The target is a DsrE family protein from Pseudomonadota, possibly a single domain of it. Its site spans helical surface, neighbouring loops and a little strand, mixing charged side chains with hydrophobic ones and exposed backbone.

Target sequence: MSKKHAFVVYSGSGETGRVFHALVHAKQALHRGDVAEVYFAAEGTFWPAALAQPDHAMHGLFDDLLRQEVIRGACENCARAFGHAESAGQVCSLISGPQESFGQIDILGLEDAGYRVWLF

Starting antibody Fv: VH: EVKLVESGGGLVKPGGSLKLSCAASGFTFNEYEMSWVRQTPEKRLEWVVSISPAGLYKYLDSVKGRFTVSRDNARNILYLQMTSLRSEDTAMYFCARDGRTKTGRSIGMDVWGAGTSVTVSS VL: DVLMTQTPLSLPVSLGDQASISCRSSQTVEYSSGINKLDWFLQKPGQSPKLLIYKASNRASGVPDRFSGSGSGTDFTLKISRVEAEDLGVYYCFQTFKQPFTFGGGTKLEIK

Predicted complex (target, then binder):
Amino acid sequence: MSKKHAFVVYSGSGETGRVFHALVHAKQALHRGDVAEVYFAAEGTFWPAALAQPDHAMHGLFDDLLRQEVIRGACENCARAFGHAESAGQVCSLISGPQESFGQIDILGLEDAGYRVWLF
Amino acid sequence: EVKLVESGGGLVKPGGSLKLSCAASGFTFNEYEMSWVRQTPEKRLEWVVSISPAGLYKYLDSVKGRFTVSRDNARNILYLQMTSLRSEDTAMYFCARDGRTKTGRSIGMDVWGAGTSVTVSS
Amino acid sequence: DVLMTQTPLSLPVSLGDQASISCRSSQTVEYSSGINKLDWFLQKPGQSPKLLIYKASNRASGVPDRFSGSGSGTDFTLKISRVEAEDLGVYYCFQTFKQPFTFGGGTKLEIK
Repeated sequence: MSKKHAFVVYSGSGETGRVFHALVHAKQALHRGDVAEVYFAAEGTFWPAALAQPDHAMHGLFDDLLRQEVIRGACENCARAFGHAESAGQVCSLISGPQESFGQIDILGLEDAGYRVWLF
Repeated sequence: EVKLVESGGGLVKPGGSLKLSCAASGFTFNEYEMSWVRQTPEKRLEWVVSISPAGLYKYLDSVKGRFTVSRDNARNILYLQMTSLRSEDTAMYFCARDGRTKTGRSIGMDVWGAGTSVTVSS
Repeated sequence: DVLMTQTPLSLPVSLGDQASISCRSSQTVEYSSGINKLDWFLQKPGQSPKLLIYKASNRASGVPDRFSGSGSGTDFTLKISRVEAEDLGVYYCFQTFKQPFTFGGGTKLEIK
């Protein structure tokens, strides 16, 4: 009877604490035997490339989640709009949502699919 | 028994439309990403589209704007609406499940249907 | 698009032989994490493809241990230690690193 959690990071480079807590709680969900998925959108599409750098303070946490396939991807439209598409695409998938969400990460669709959605 | 059964293929003229269906059984459909893959008469395999349980999708650029993937999680059906069909869309269309471990890690397309044939010809 | 090149195109064997099939990608299919998004399928005549190997080296459920996958980055190999009649068919590699996801052109394993 595991639960499903989606952690969606909107916050950008100036809000390190928000991305940190998203990753920490994703790891917490895994330790409970729950499903955890992390998505990057808006300014948060900065983070995949930054966190992939070996000298970043959160690299170890991020790399562990990458290896466990918890990092599901970054919004393609957002990544292109903010200039992160090429760099983020080397780290994780670029993804699109349906027309109903105007191509964005569909947080209401995640809820309908049984995810508890957490925004950072 | 995990099964995927495609239907809705046929012969259609260029510019025409078809809607493919894939009926899923034997597993919790709404927990799996699903894909359409086609095989041309030359036996080339081409991935067409994947769709997550939440309707997040990835698709082949050449079908963008012409094909629409959707899913009905209550009825366990995957759909592919095809419009503006071209001769190069002629293929056997397979429905596939993207497998996952108990911890949610991907396995790849571990269950395939037998396919439904689409022929686009004048 | 990531081009997947398989060699050889056709591989004639005798039953009991070792077989080796190569798949080369035009760019890396390995994420910075070290995960290789490379799968192998076997398609027997008249059947749909069946998953053999995922993430370069992991055998799918029910796949005999005579099948092994190796490689990373751009170069991958599928080996069959002792070919059996049920192994005959066309082998495809497949990358899911970068959209559009792409298959190799296939390698036909057939009897000499």

Each chain is numbered sequentially, and antibody residues are marked heavy or light. Nothing was measured: all structures and effects on binding are computed predictions.

## Variant 1: heavy 54 and 57, light 35 and 97

The substitutions were heavy Ala54Asn + heavy Tyr57Ser + light Ile35Leu + light Phe97His. Heavy Ala54 lay against target Leu110, and heavy Tyr57 hydrogen-bonded to target Ser96 and Gly97 while covering Pro98. Light Ile35 rested on target Arg67, and light Phe97 grazed Gly89 and Gln90.

Computed binding went up, and this became the running best. Heavy Ser57 kept the backbone pairing with target Ser96 and added a side-chain bond to that backbone. Heavy Asn54 and light Leu35 kept their predecessors' partners, while light His97 had none. No single substitution could be credited.

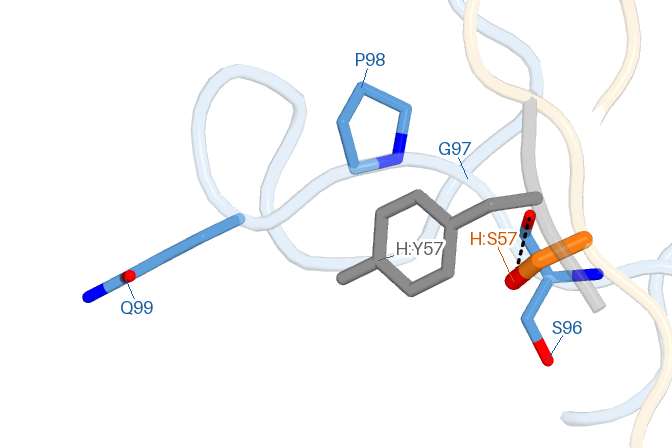
Heavy Tyr57Ser near target Ser96, Gly97 and Pro98, with the old side chain gray, the new one orange and target residues blue. In every panel, a dashed line is a polar contact in that particular model; a bond that most other predictions lack is treated as absent in the text.

## Variant 2: heavy 55 and 56, light 98 and 99

Next came heavy Gly55His + heavy Leu56Ile + light Lys98Glu + light Gln99Ser. Heavy Gly55 skimmed target Ser96 to Pro98, and heavy Leu56 sat against Tyr39, Ile95 and Ile105. Light Lys98 hydrogen-bonded to target Gln90, and light Gln99 to the Leu94 backbone.

The variant ranked far worse and could not be reliably placed on the target. Losing the light-chain hydrogen bonds may have contributed.

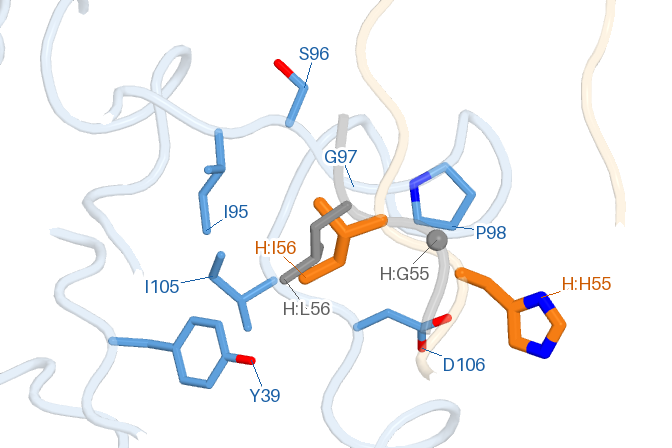
Heavy Leu56Ile and Gly55His near target Tyr39, Ile95 and Pro98.

## Variant 3: light 33

Light Ser33Asp replaced a CDR-L1 residue that touched target Arg67 and hydrogen-bonded through its backbone to Asp63.

The modelled interface deteriorated. The aspartate formed a salt bridge with target Arg67, but the Asp63 bond disappeared, as did light Lys37's bridge to target Glu69. A charge so near acidic target residues may have cost more than it earned.

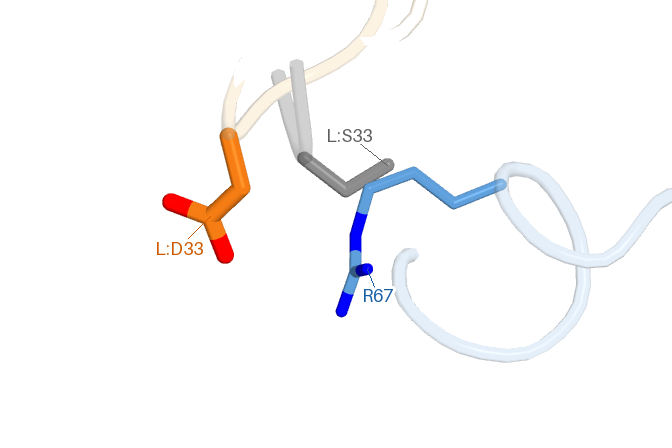
Light Ser33Asp beside target Arg67, with the old binder laid onto the new pose.

## Variant 4: light 99

Light Gln99Tyr altered the CDR-L3 side chain that lay on target Ser93 and hydrogen-bonded to the Leu94 backbone.

Computed binding fell sharply, leaving no trustworthy pose. A rigid ring probably could not reproduce the bond made by glutamine's flexible amide.

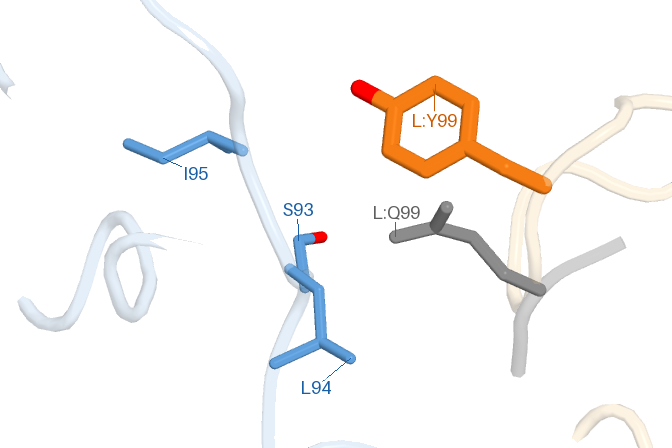
Light Gln99Tyr beside target Ser93, Leu94 and Ile95.

## Variant 5: heavy 32 and 102

Heavy Tyr32Asp + heavy Lys102Pro changed CDR-H1 and CDR-H3 residues that had no lasting target contact.

The ranking held about level, and the running best stayed. Heavy Asp32 remained free and heavy Pro102 only brushed target Ser2 and Val35, suggesting peripheral positions. A new salt bridge from heavy Glu33 to target Arg72 brought no evident net gain.

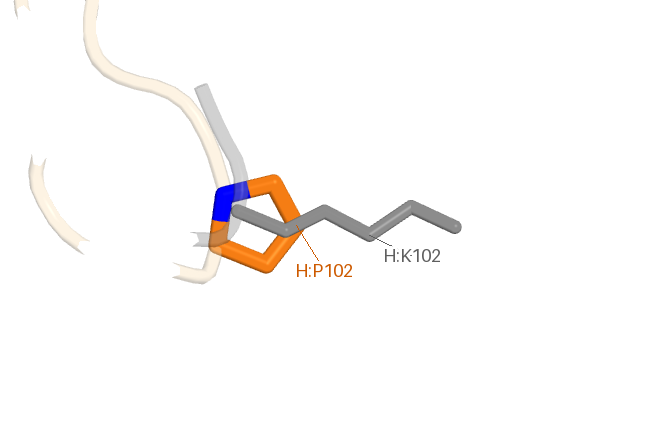
Heavy Lys102Pro, with no target residue close enough to be drawn.

## Variant 6: heavy 55, light 37

Heavy Gly55Asn + light Lys37Tyr replaced the glycine beside the target's Ser96 loop and a lysine paired with target Glu69.

This ranked far worse, with no dependable placement. Tyrosine's bulk and lack of charge may have suited the Glu69 surface poorly, but the asparagine could also have been responsible.

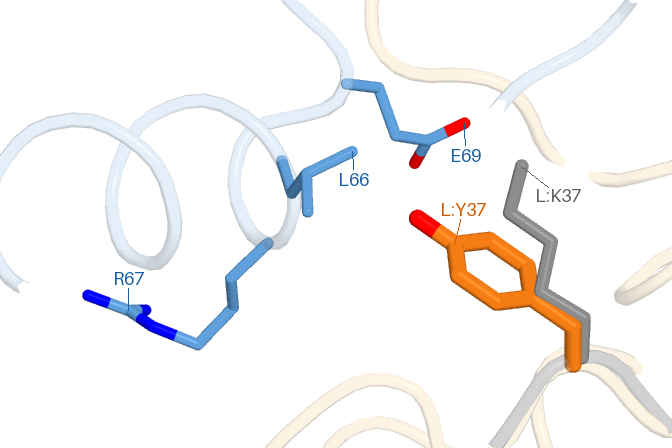
Light Lys37Tyr near target Leu66, Arg67 and Glu69, with the variant laid onto the earlier design's pose.

## Variant 7: heavy 55

Heavy Gly55Arg put a long side chain where glycine had only skimmed target Ser96 to Pro98.

The modelled interface improved, giving a new running best. The arginine lay against target Pro98, plausibly burying more surface, and light Ser32 gained a bond to the target Asp63 backbone. Light Lys37 lost its salt bridge, so neither that bridge nor the glycine appeared essential.

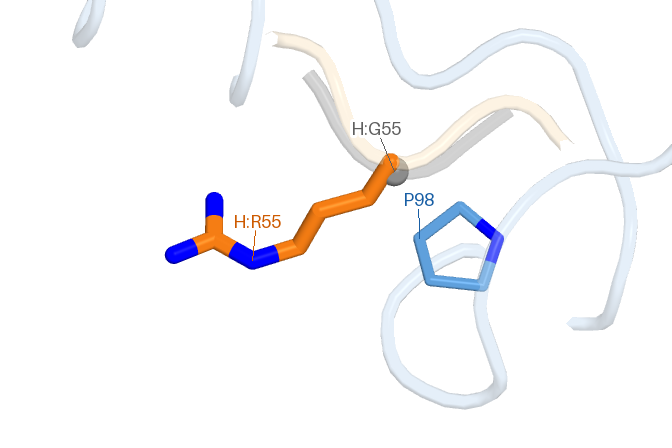
Heavy Gly55Arg beside target Pro98.

## Variant 8: heavy 54 and 55

Heavy Asn54Ala + heavy Arg55Gly restored the starting residues where asparagine touched target Leu110 and arginine touched Pro98.

Computed binding rose, and this became the running best. Heavy Ala54 still met target Leu110, the Pro98 packing faded, and heavy Lys58 traded contact with target Ile95 for a hydrogen bond to Ser93. The design differed from variant 1 only at heavy 54, suggesting that a methyl group suited the leucine better than a polar amide. It did not show that glycine beat arginine.

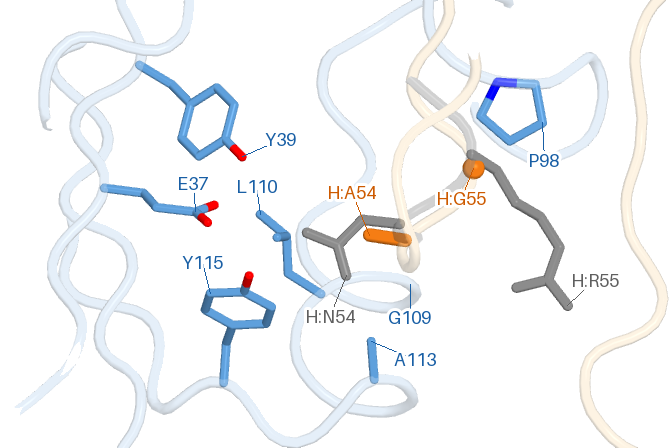
Heavy Asn54Ala and Arg55Gly near target Pro98, Leu110 and Ala113.

## Variant 9: heavy 58

Heavy Lys58Glu reversed the charge of a residue hydrogen-bonded to target Ser93.

Computed binding was essentially unchanged, and the substitution was not kept. Glutamate also bonded to Ser93, presumably because a hydroxyl can either donate or accept.

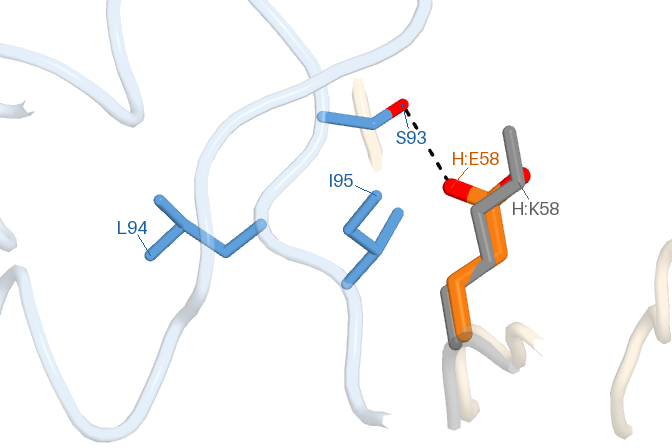
Heavy Lys58Glu beside target Ser93, Leu94 and Ile95.

## Variant 10: heavy 54, 100 and 105, light 55

This variant combined heavy Ala54Pro + heavy Arg100Tyr + heavy Arg105Lys + light Lys55Ile. Heavy Ala54 touched target Leu110, heavy Arg100 sat near the like-charged target Arg72, and heavy Arg105 hydrogen-bonded to target Gln68. Light Lys55 formed a salt bridge with target Glu69.

The modelled interface deteriorated greatly. Proline kept the Leu110 contact and tyrosine removed the like-charge pairing, but the Gln68 bond and Glu69 bridge vanished, along with a bond from heavy Ser106 to Glu69. Those polar losses were a likely cause.

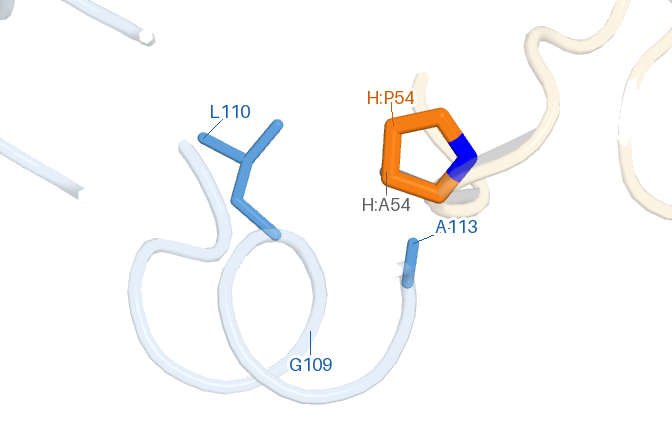
Heavy Ala54Pro beside target Gly109, Leu110 and Ala113.

## Variant 11: light 35 and 99

Light Leu35Ile + light Gln99Ser changed the residues that met target Arg67 and the Leu94 backbone, respectively.

The pair ranked worse. Isoleucine still rested on Arg67, whereas serine had no steady partner. It was probably too short to reach Leu94, though the isoleucine may have shared the cost.

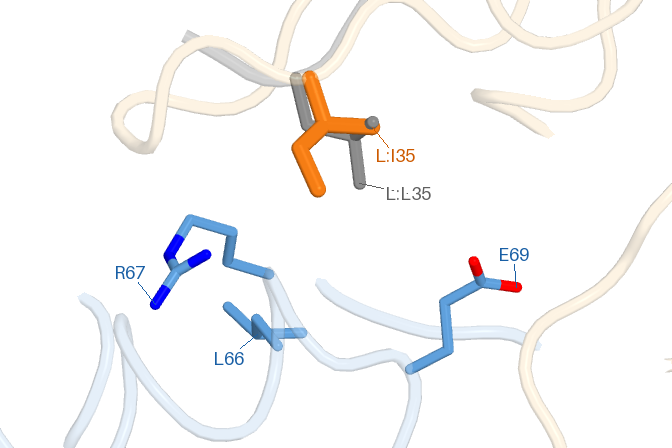
Light Leu35Ile beside target Leu66, Arg67 and Glu69.

## Variant 12: heavy 53, light 99

In heavy Pro53Lys + light Gln99Asn, the proline had grazed target Ala113 and the glutamine had bonded to the target Leu94 backbone.

Computed binding dropped steeply. Heavy Lys53 hydrogen-bonded to target Tyr115 but approached target Lys4, while light Asn99 lost hold of the target. Charge repulsion, the shorter amide or both could explain the drop.

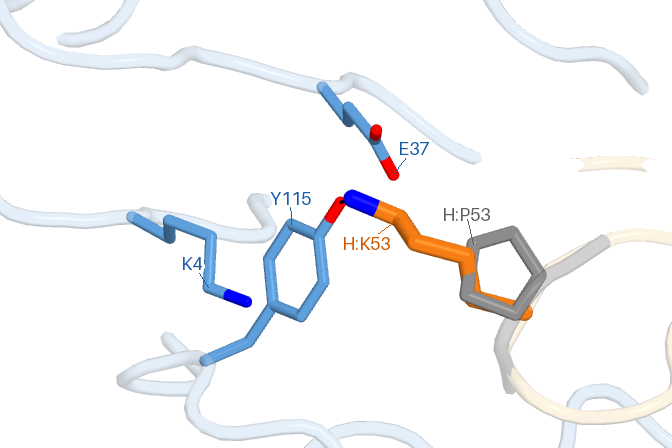
Heavy Pro53Lys near target Lys4, Glu37 and Tyr115.

## Variant 13: light 35

Light Leu35Met exchanged the hydrophobic residue lying on target Arg67.

It ranked about the same, so leucine stayed. Methionine touched both target Arg67 and Glu69, and either side chain seemed able to cover the arginine's aliphatic stem.

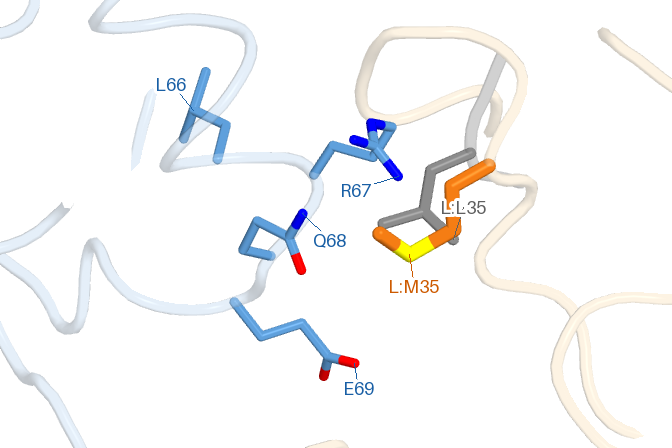
Light Leu35Met beside target Leu66 to Glu69.

## Variant 14: heavy 56

Heavy Leu56Ile moved the branch point of a side chain resting on target Tyr39.

The modelled interface was about as good, and the running best stood. Isoleucine touched target Tyr39, Ile95 and Leu110, a hydrophobic patch that apparently accepted either shape. This substitution was therefore unlikely to explain variant 2 on its own.

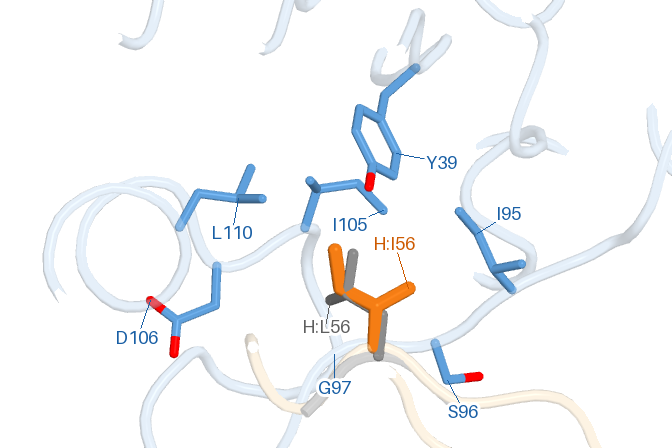
Heavy Leu56Ile among target Tyr39, Ile95, Ile105 and Leu110.

## Variant 15: heavy 106, light 33

Heavy Ser106Leu + light Ser33Gly removed a serine bonded to target Glu69 through both backbone and side chain, and another touching target Arg67.

Computed binding went down. Both replacements made only faint contact. Leucine has no hydroxyl to offer a carboxylate, a plausible cost that could not be separated from the glycine's.

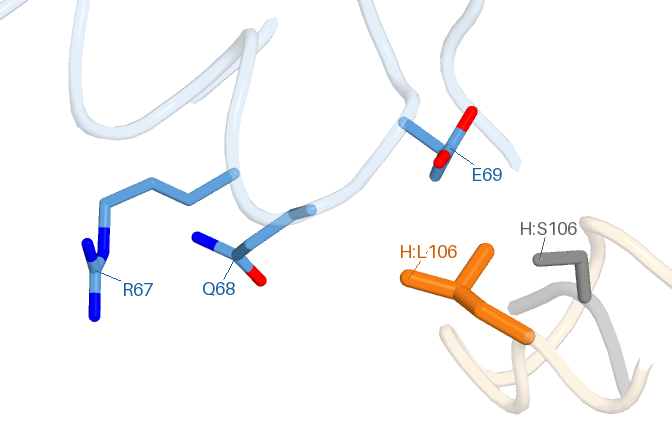
Heavy Ser106Leu beside target Arg67, Gln68 and Glu69.

## The best design

Variant 8 was the overall best, ranking far better than the start with a confidently predicted interface. Its net substitutions were heavy Tyr57Ser + light Ile35Leu + light Phe97His.

Final sequence: VH: EVKLVESGGGLVKPGGSLKLSCAASGFTFNEYEMSWVRQTPEKRLEWVVSISPAGLSKYLDSVKGRFTVSRDNARNILYLQMTSLRSEDTAMYFCARDGRTKTGRSIGMDVWGAGTSVTVSS VL: DVLMTQTPLSLPVSLGDQASISCRSSQTVEYSSGLNKLDWFLQKPGQSPKLLIYKASNRASGVPDRFSGSGSGTDFTLKISRVEAEDLGVYYCFQTHKQPFTFGGGTKLEIK

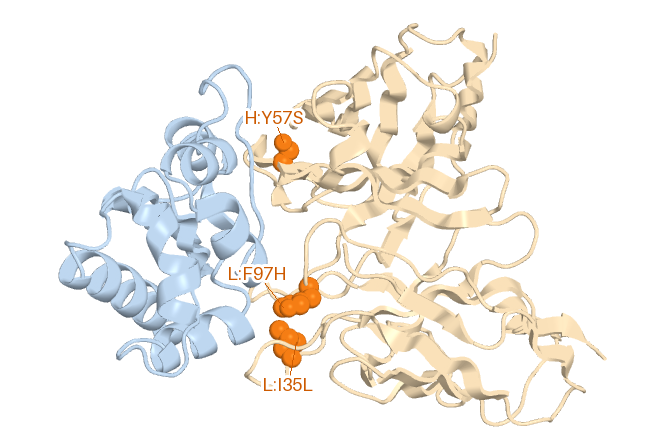
The final complex, with the target pale blue, the binder pale orange and side chains that differ from the start as orange spheres.

## What the target wants

Along the target's Ser93 to Ser96 loop, the predictions favored hydrogen bonds: light Gln99 to the Leu94 backbone, heavy Ser57 to Ser96, and either lysine or glutamate at heavy 58 to Ser93. Every variant replacing light Gln99 ranked worse, although only tyrosine was tested alone.

Nonpolar contacts were best served by small alanine at heavy 54 against target Leu110, leucine or isoleucine at heavy 56 against Tyr39, and leucine or methionine at light 35 against Arg67. Around target Gln68 and Glu69, the predictions favored keeping heavy Arg105, heavy Ser106 and light Lys55, on evidence from combined substitutions.

They argued against aspartate at light 33 and, less directly, against a shorter side chain at light 99, lysine at heavy 53 and hydrophobic replacements for the partners of target Glu69. An added contact, even a salt bridge, did not by itself raise computed binding.